User: The target is restriction endonuclease subunit S from Coriobacteriales, possibly a single domain of it: MARVRLGDVAREVRKRTLEGSDLPTVGLEHLDPCEVELTRWDEGVETTFTKGFEKGQVLFGRRRAYLHKAVVAPFNGVCSGDITVIAAGDGLSPRLLPFIIQNDALFKHAVEKSAGSLSPRVKWQGLADFEIELPCIQAQEGLADVLWAAQETKRRYKRLLATCDDVV

The starting minibinder is: QEFIKEILEELEKILKKAGFSDEEAKEIVEEVKRLFEESGEDGSPEEAVDILFEIYSYVIFKKYLRKQ

Where does it sit?

Model: Its first and third helices lie along the target's helical stretch from L143 to L161, and the third also reaches the target's L96, I100 and N103. All structures and binding effects here are predictions from computer-generated interfaces, not measurements.

User: Is changing the binder by E6M, D50E and I60K an upgrade?

Model: No, a large predicted downgrade, with no reliable pose. Originally, E6 hydrogen-bonds to the target's Y157, D50 pairs with its K154 and K158, and I60 rests on its L147. Burying lysine against leucine could be costly, but the changes are not tested separately.

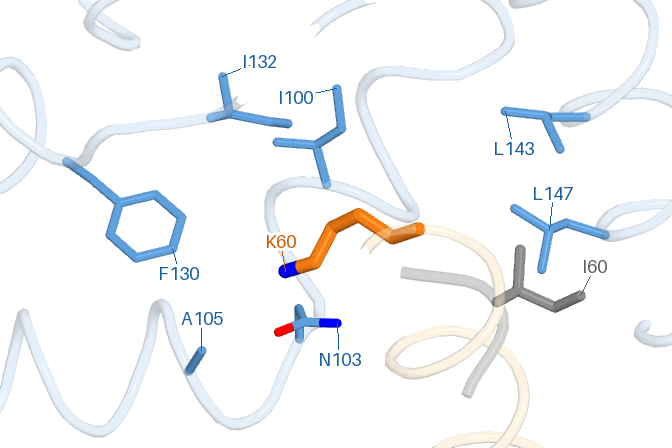
I60K overlaid on the earlier pose near target I100, L143 and L147, with the old side chain gray, the new one orange and target residues blue. Throughout, dashed lines are the polar contacts of just the one model drawn; a bond that most other predictions lack is treated as absent in the text.

User: Does E10R give the target a stronger partner than the incumbent, the best design so far?

Model: No, a weaker one is predicted. In the first helix, E10 forms a salt bridge with the target's R156. Arginine gains a hydrogen bond to neighboring Y157 but puts like charges together, which probably outweighs it.

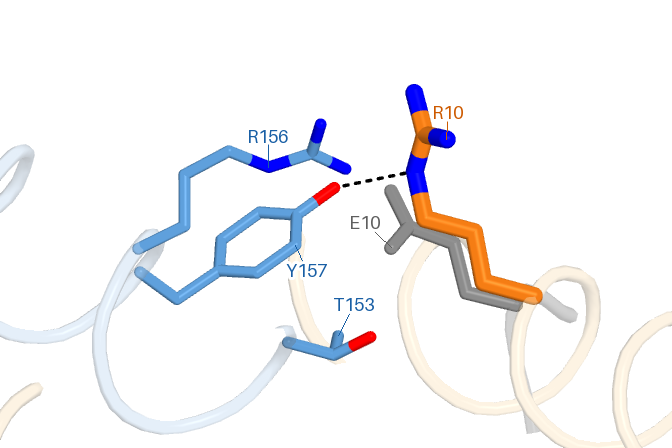
E10R beside target T153, R156 and Y157.

User: Do E10K, F53L and L65K improve binding?

Model: No, predicted binding is much worse, and the placement is uncertain. E10K reverses the charge facing the target's R156, F53L shrinks the side chain covering its A150, T153 and K154, and L65K replaces a hydrophobic contact with its L96 and L143. Any could contribute.

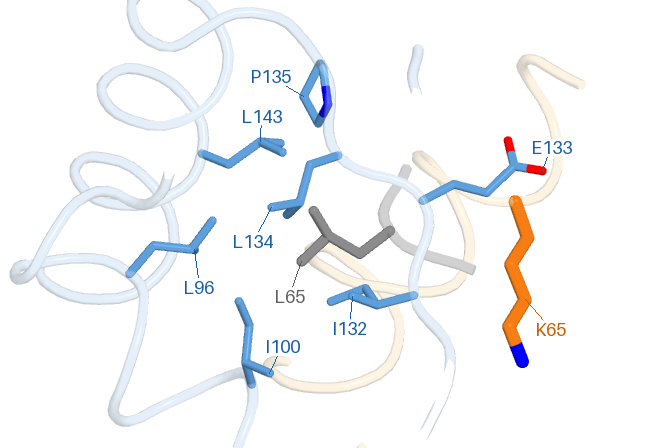
L65K overlaid on the earlier pose near target L96, I100 and L143.

User: Is D50S with K67P an upgrade?

Model: Yes, a predicted upgrade, and the new incumbent. Serine gives up salt bridges to the target's K154 and K158 for a hydrogen bond to K158, and removes a negative charge near its E35. In the binder's tail, K67 has no stable contact, whereas proline settles against target A105 and F130, and binder R66 now reaches target R3 and E133. The rigid ring may help seat the tail.

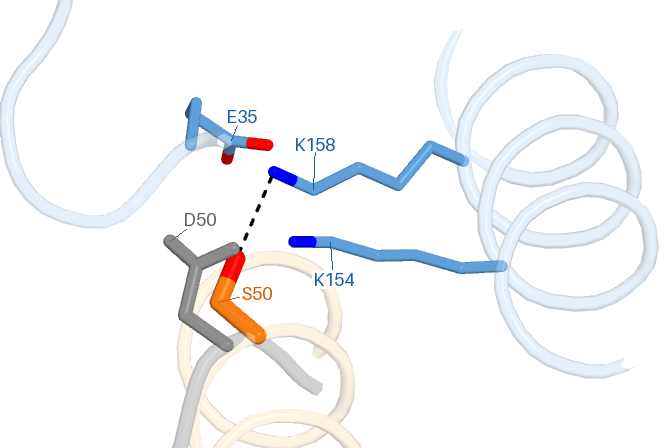
D50S near target E35, K154 and K158.

User: Does F61W make a stronger partner?

Model: No, a weaker one in the model. Both rings, on the third helix, touch the target's I100, N103, F130 and I132, and tryptophan adds a hydrogen bond to N103. The contacts don't explain the loss, though the larger ring may fit less comfortably.

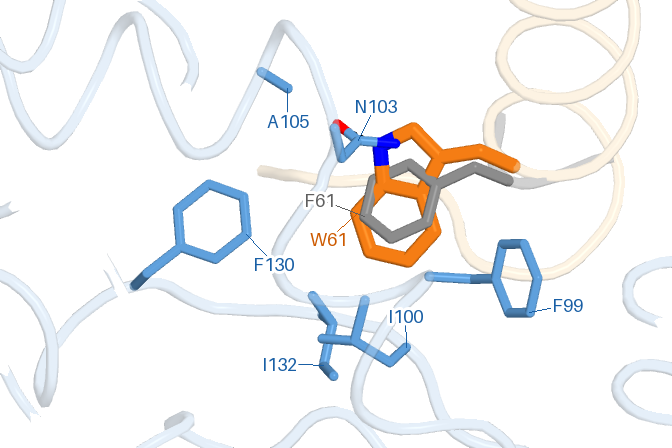
F61W among target I100, N103, F130 and I132.

User: Does S57R improve binding?

Model: Yes, by prediction, and it is carried forward. This third-helix serine only grazes the target. Arginine extends to the target's V36 and F99 and hydrogen-bonds to its C34 backbone. That reach apparently outweighs the positive charge of nearby target K154.

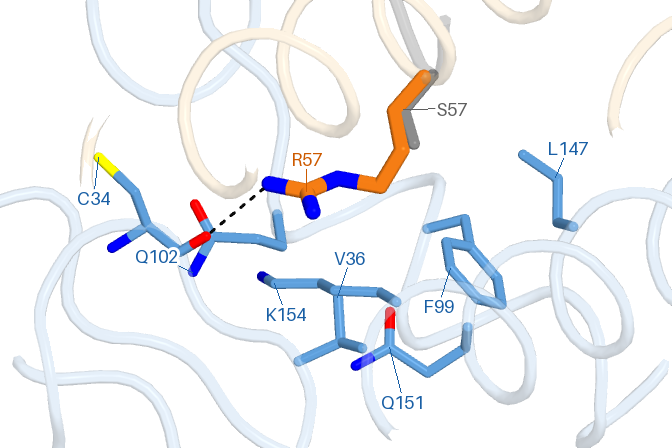
S57R near target C34, V36, F99 and K154.

User: Are E6D, E54R and Y56F an upgrade?

Model: Yes, a predicted upgrade, and all three join the incumbent. R54 keeps contact with the target's C34 and adds a salt bridge to its D104. F56 loses tyrosine's hydrogen bond to the target's V146 backbone but lies against its nonpolar V146, L147 and A150. D6 merely brushes target Y157. The new charge pair is a plausible contributor, but its share is unknown.

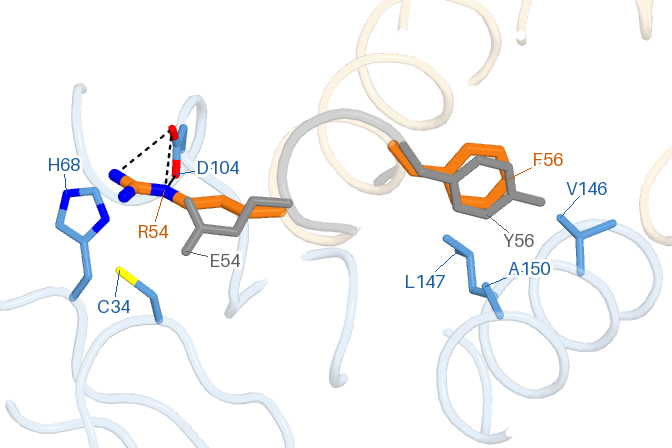
Y56F and E54R with target C34, D104, V146, L147 and A150.

User: Do D6S, A18P and Y64W make a stronger partner?

Model: No, a weaker one is expected. S6 touches the target's Y157, and W64 meets its L143 as tyrosine does. Proline may distort the first helix, and binder L15 does lose target V146, but the cause is not isolated.

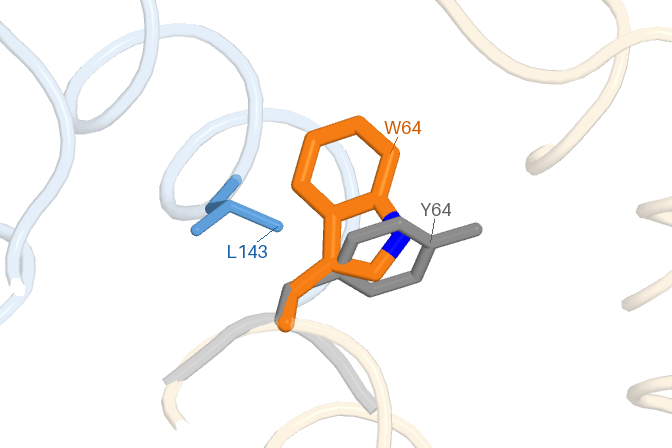
Y64W beside target L143.

User: Does P45D improve binding?

Model: No, it's roughly neutral in the prediction. Either residue, early in the third helix, touches the target's L161, suggesting a tolerant position.

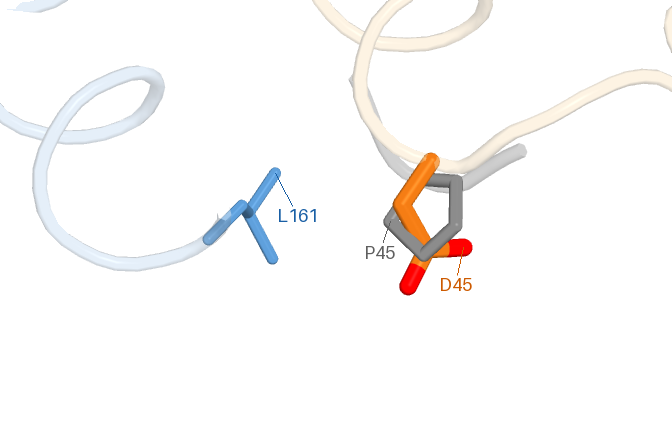
P45D beside target L161.

User: Is V49I an upgrade?

Model: No, more of a predicted sidegrade. Valine lies against the target's K158, and the larger isoleucine also reaches its Y157 and L161, without evident benefit. The incumbent keeps valine.

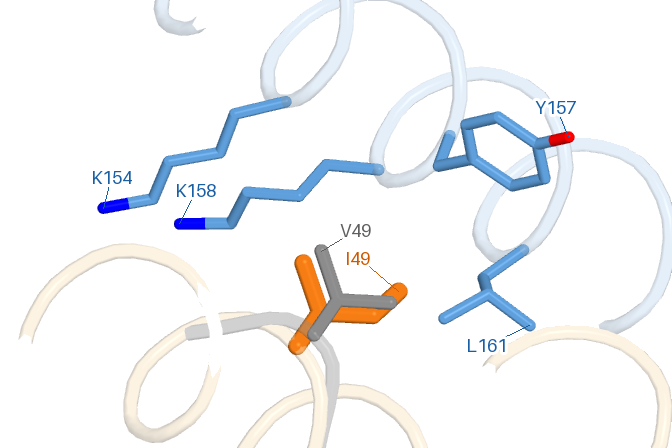
V49I near target Y157, K158 and L161.

User: Does V32T with V49I make a stronger partner?

Model: No, an equivalent one by computation. Position 32, in the second helix, has no lasting target contact either way, and isoleucine spreads over the same target residues as before.

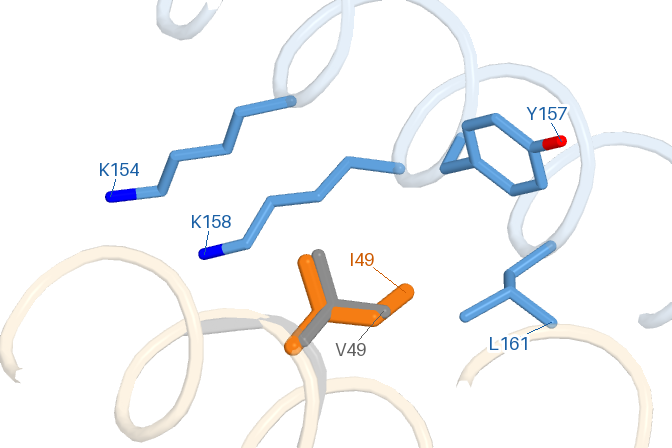
V49I with target K154, Y157, K158 and L161.

User: Do L15M, E46Q and F56R improve binding?

Model: No, they make predicted binding much worse, leaving no dependable pose. In the incumbent, L15 touches the target's V146, E46 its K158, and F56 its V146, L147 and A150. A charge on that nonpolar patch is a likely problem, though the other changes may matter too.

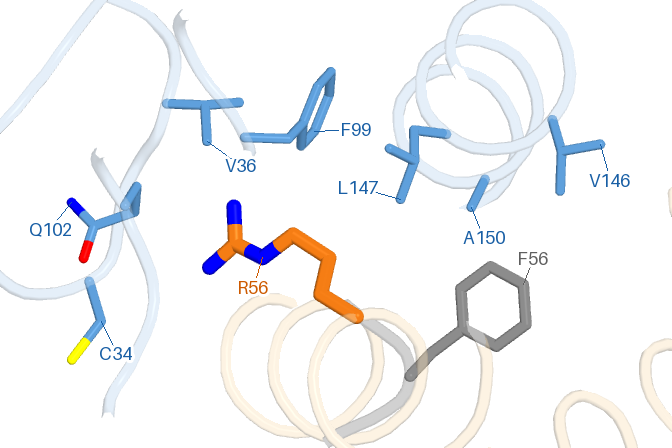
F56R near target V146, L147 and A150.

User: Is going back with S50D an upgrade?

Model: No, a predicted sidegrade, so serine stays. Aspartate restores the salt bridges to the target's K154 and K158 but again sits near its E35, and these effects may cancel. This suggests that K67P supplies the earlier gain, although the surrounding design now differs.

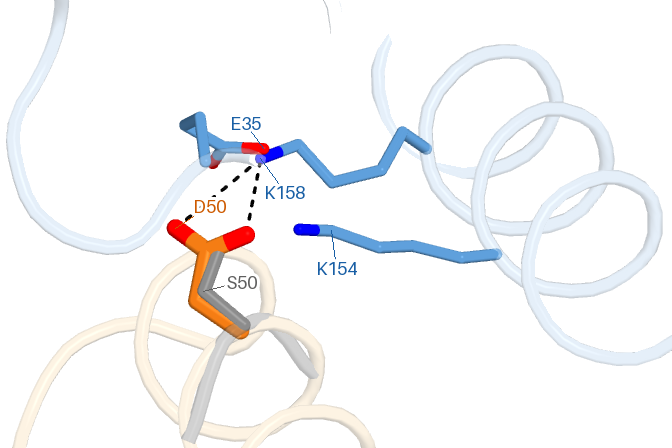
S50D near target E35, K154 and K158.

User: Do I7T, F20E and R54K make a stronger partner?

Model: No, the model gives a weaker one. T7 still touches the target's Y157, and K54 still pairs with its D104. However, the loop residue F20 loses target V146 on becoming glutamate, and binder L15 loses it too. Weakening that hydrophobic cluster may be the cost.

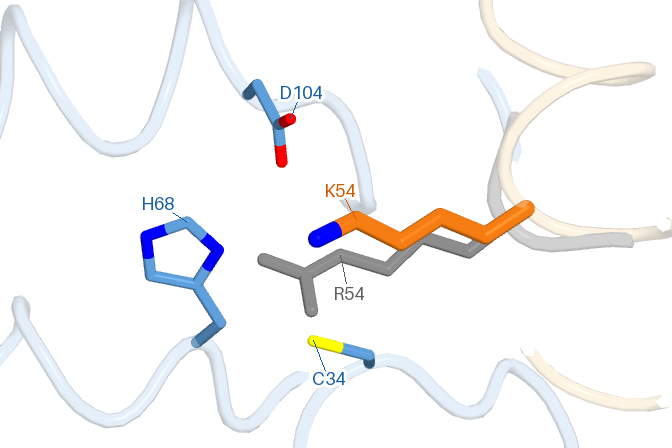
R54K near target C34 and D104.

User: Do E46D, F53V and R66M improve binding?

Model: No, together they're predicted to be roughly neutral. D46 gains a salt bridge to the target's K158, V53 keeps its A150 and K154 but loses T153, and M66 only skims its E133. Gains may offset losses.

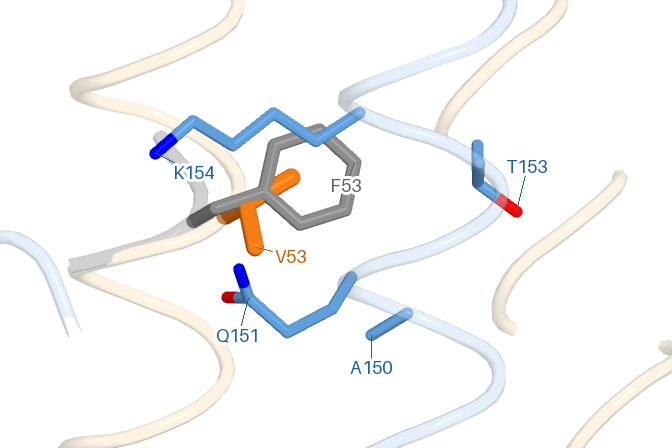
F53V near target A150, T153 and K154.

User: Is P45M with E46D an upgrade?

Model: No, a computed sidegrade. Methionine touches the target's L161 as proline does, while aspartate adds a salt bridge and a backbone hydrogen bond to its K158. Binder F20 loses target V146, and the extra contacts bring no clear net gain.

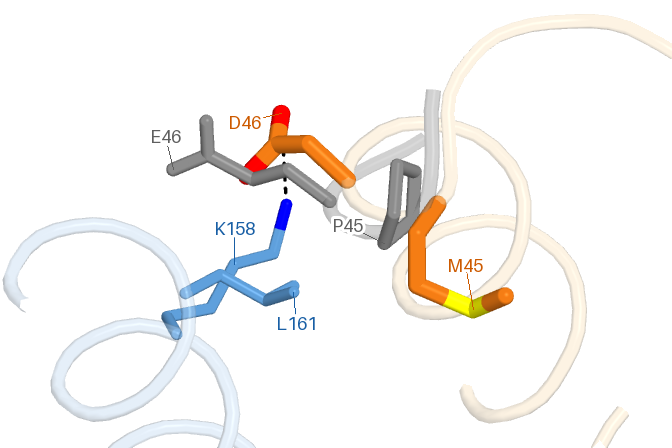
E46D and P45M beside target K158 and L161.

User: Does E10I with Q68N make a stronger partner?

Model: No, an equivalent one is predicted. Isoleucine stays against the target's T153 and Y157 but forfeits the hydrogen bond to T153 and the salt bridge to R156. At the tail's tip, asparagine hydrogen-bonds to target R3 instead of H109 and keeps the backbone pairing with E131. The salt bridge thus seems dispensable, at least in this combination.

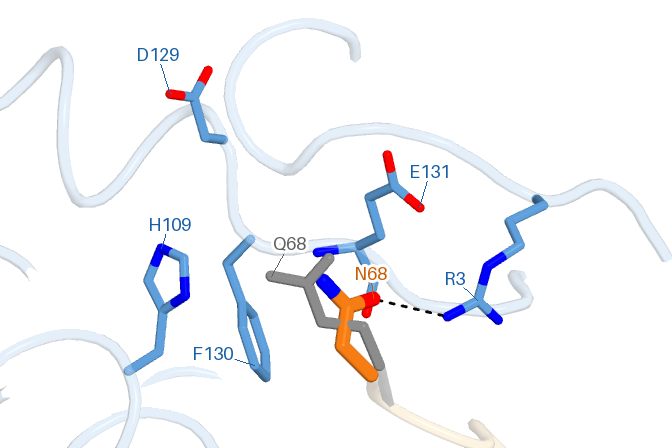
Q68N near target R3, H109 and E131.

User: Which design is best overall?

Model: The incumbent carrying E6D, D50S, E54R, Y56F, S57R and K67P, which has a confidently modelled interface and is predicted to bind far better than the start: QEFIKDILEELEKILKKAGFSDEEAKEIVEEVKRLFEESGEDGSPEEAVSILFRIFRYVIFKKYLRPQ

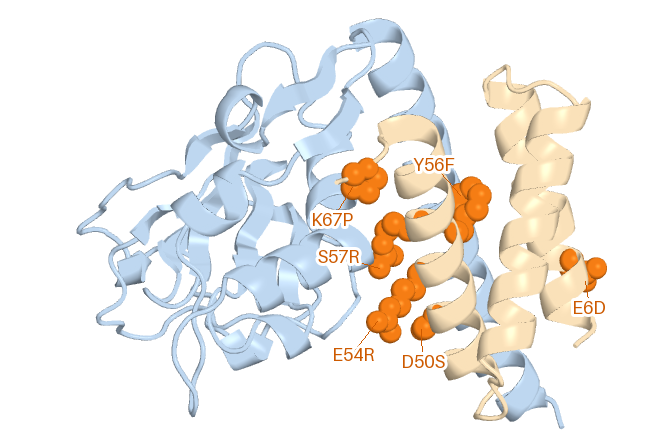
The whole final complex, with the target pale blue, the binder pale orange and side chains that differ from the start as orange spheres.

User: What does this target want from a binder?

Model: The predictions favor a hydrophobic face along the target's L143, V146, L147 and A150, supplied by binder L11, I14, L15, F20, F56, I60, Y64 and L65, though these are not tested individually. Binder F61 covers the target's I100, F130 and I132, where phenylalanine is preferred to tryptophan.

The clearest single gain is arginine at binder position 57, reaching the target's F99 and C34 backbone. The improved variants also place a positive side chain at 54, facing target D104, and proline at 67, against target A105 and F130. Binder positions 45, 46, 49 and 50 tolerate the alternatives tried in the later variants, with little reward for extra contacts.

The predictions argue against a positive charge at binder position 10, beside target R156. Charges replacing the hydrophobic residues at 20, 56, 60 or 65, and proline at 18, also look risky, although each appears only alongside other changes.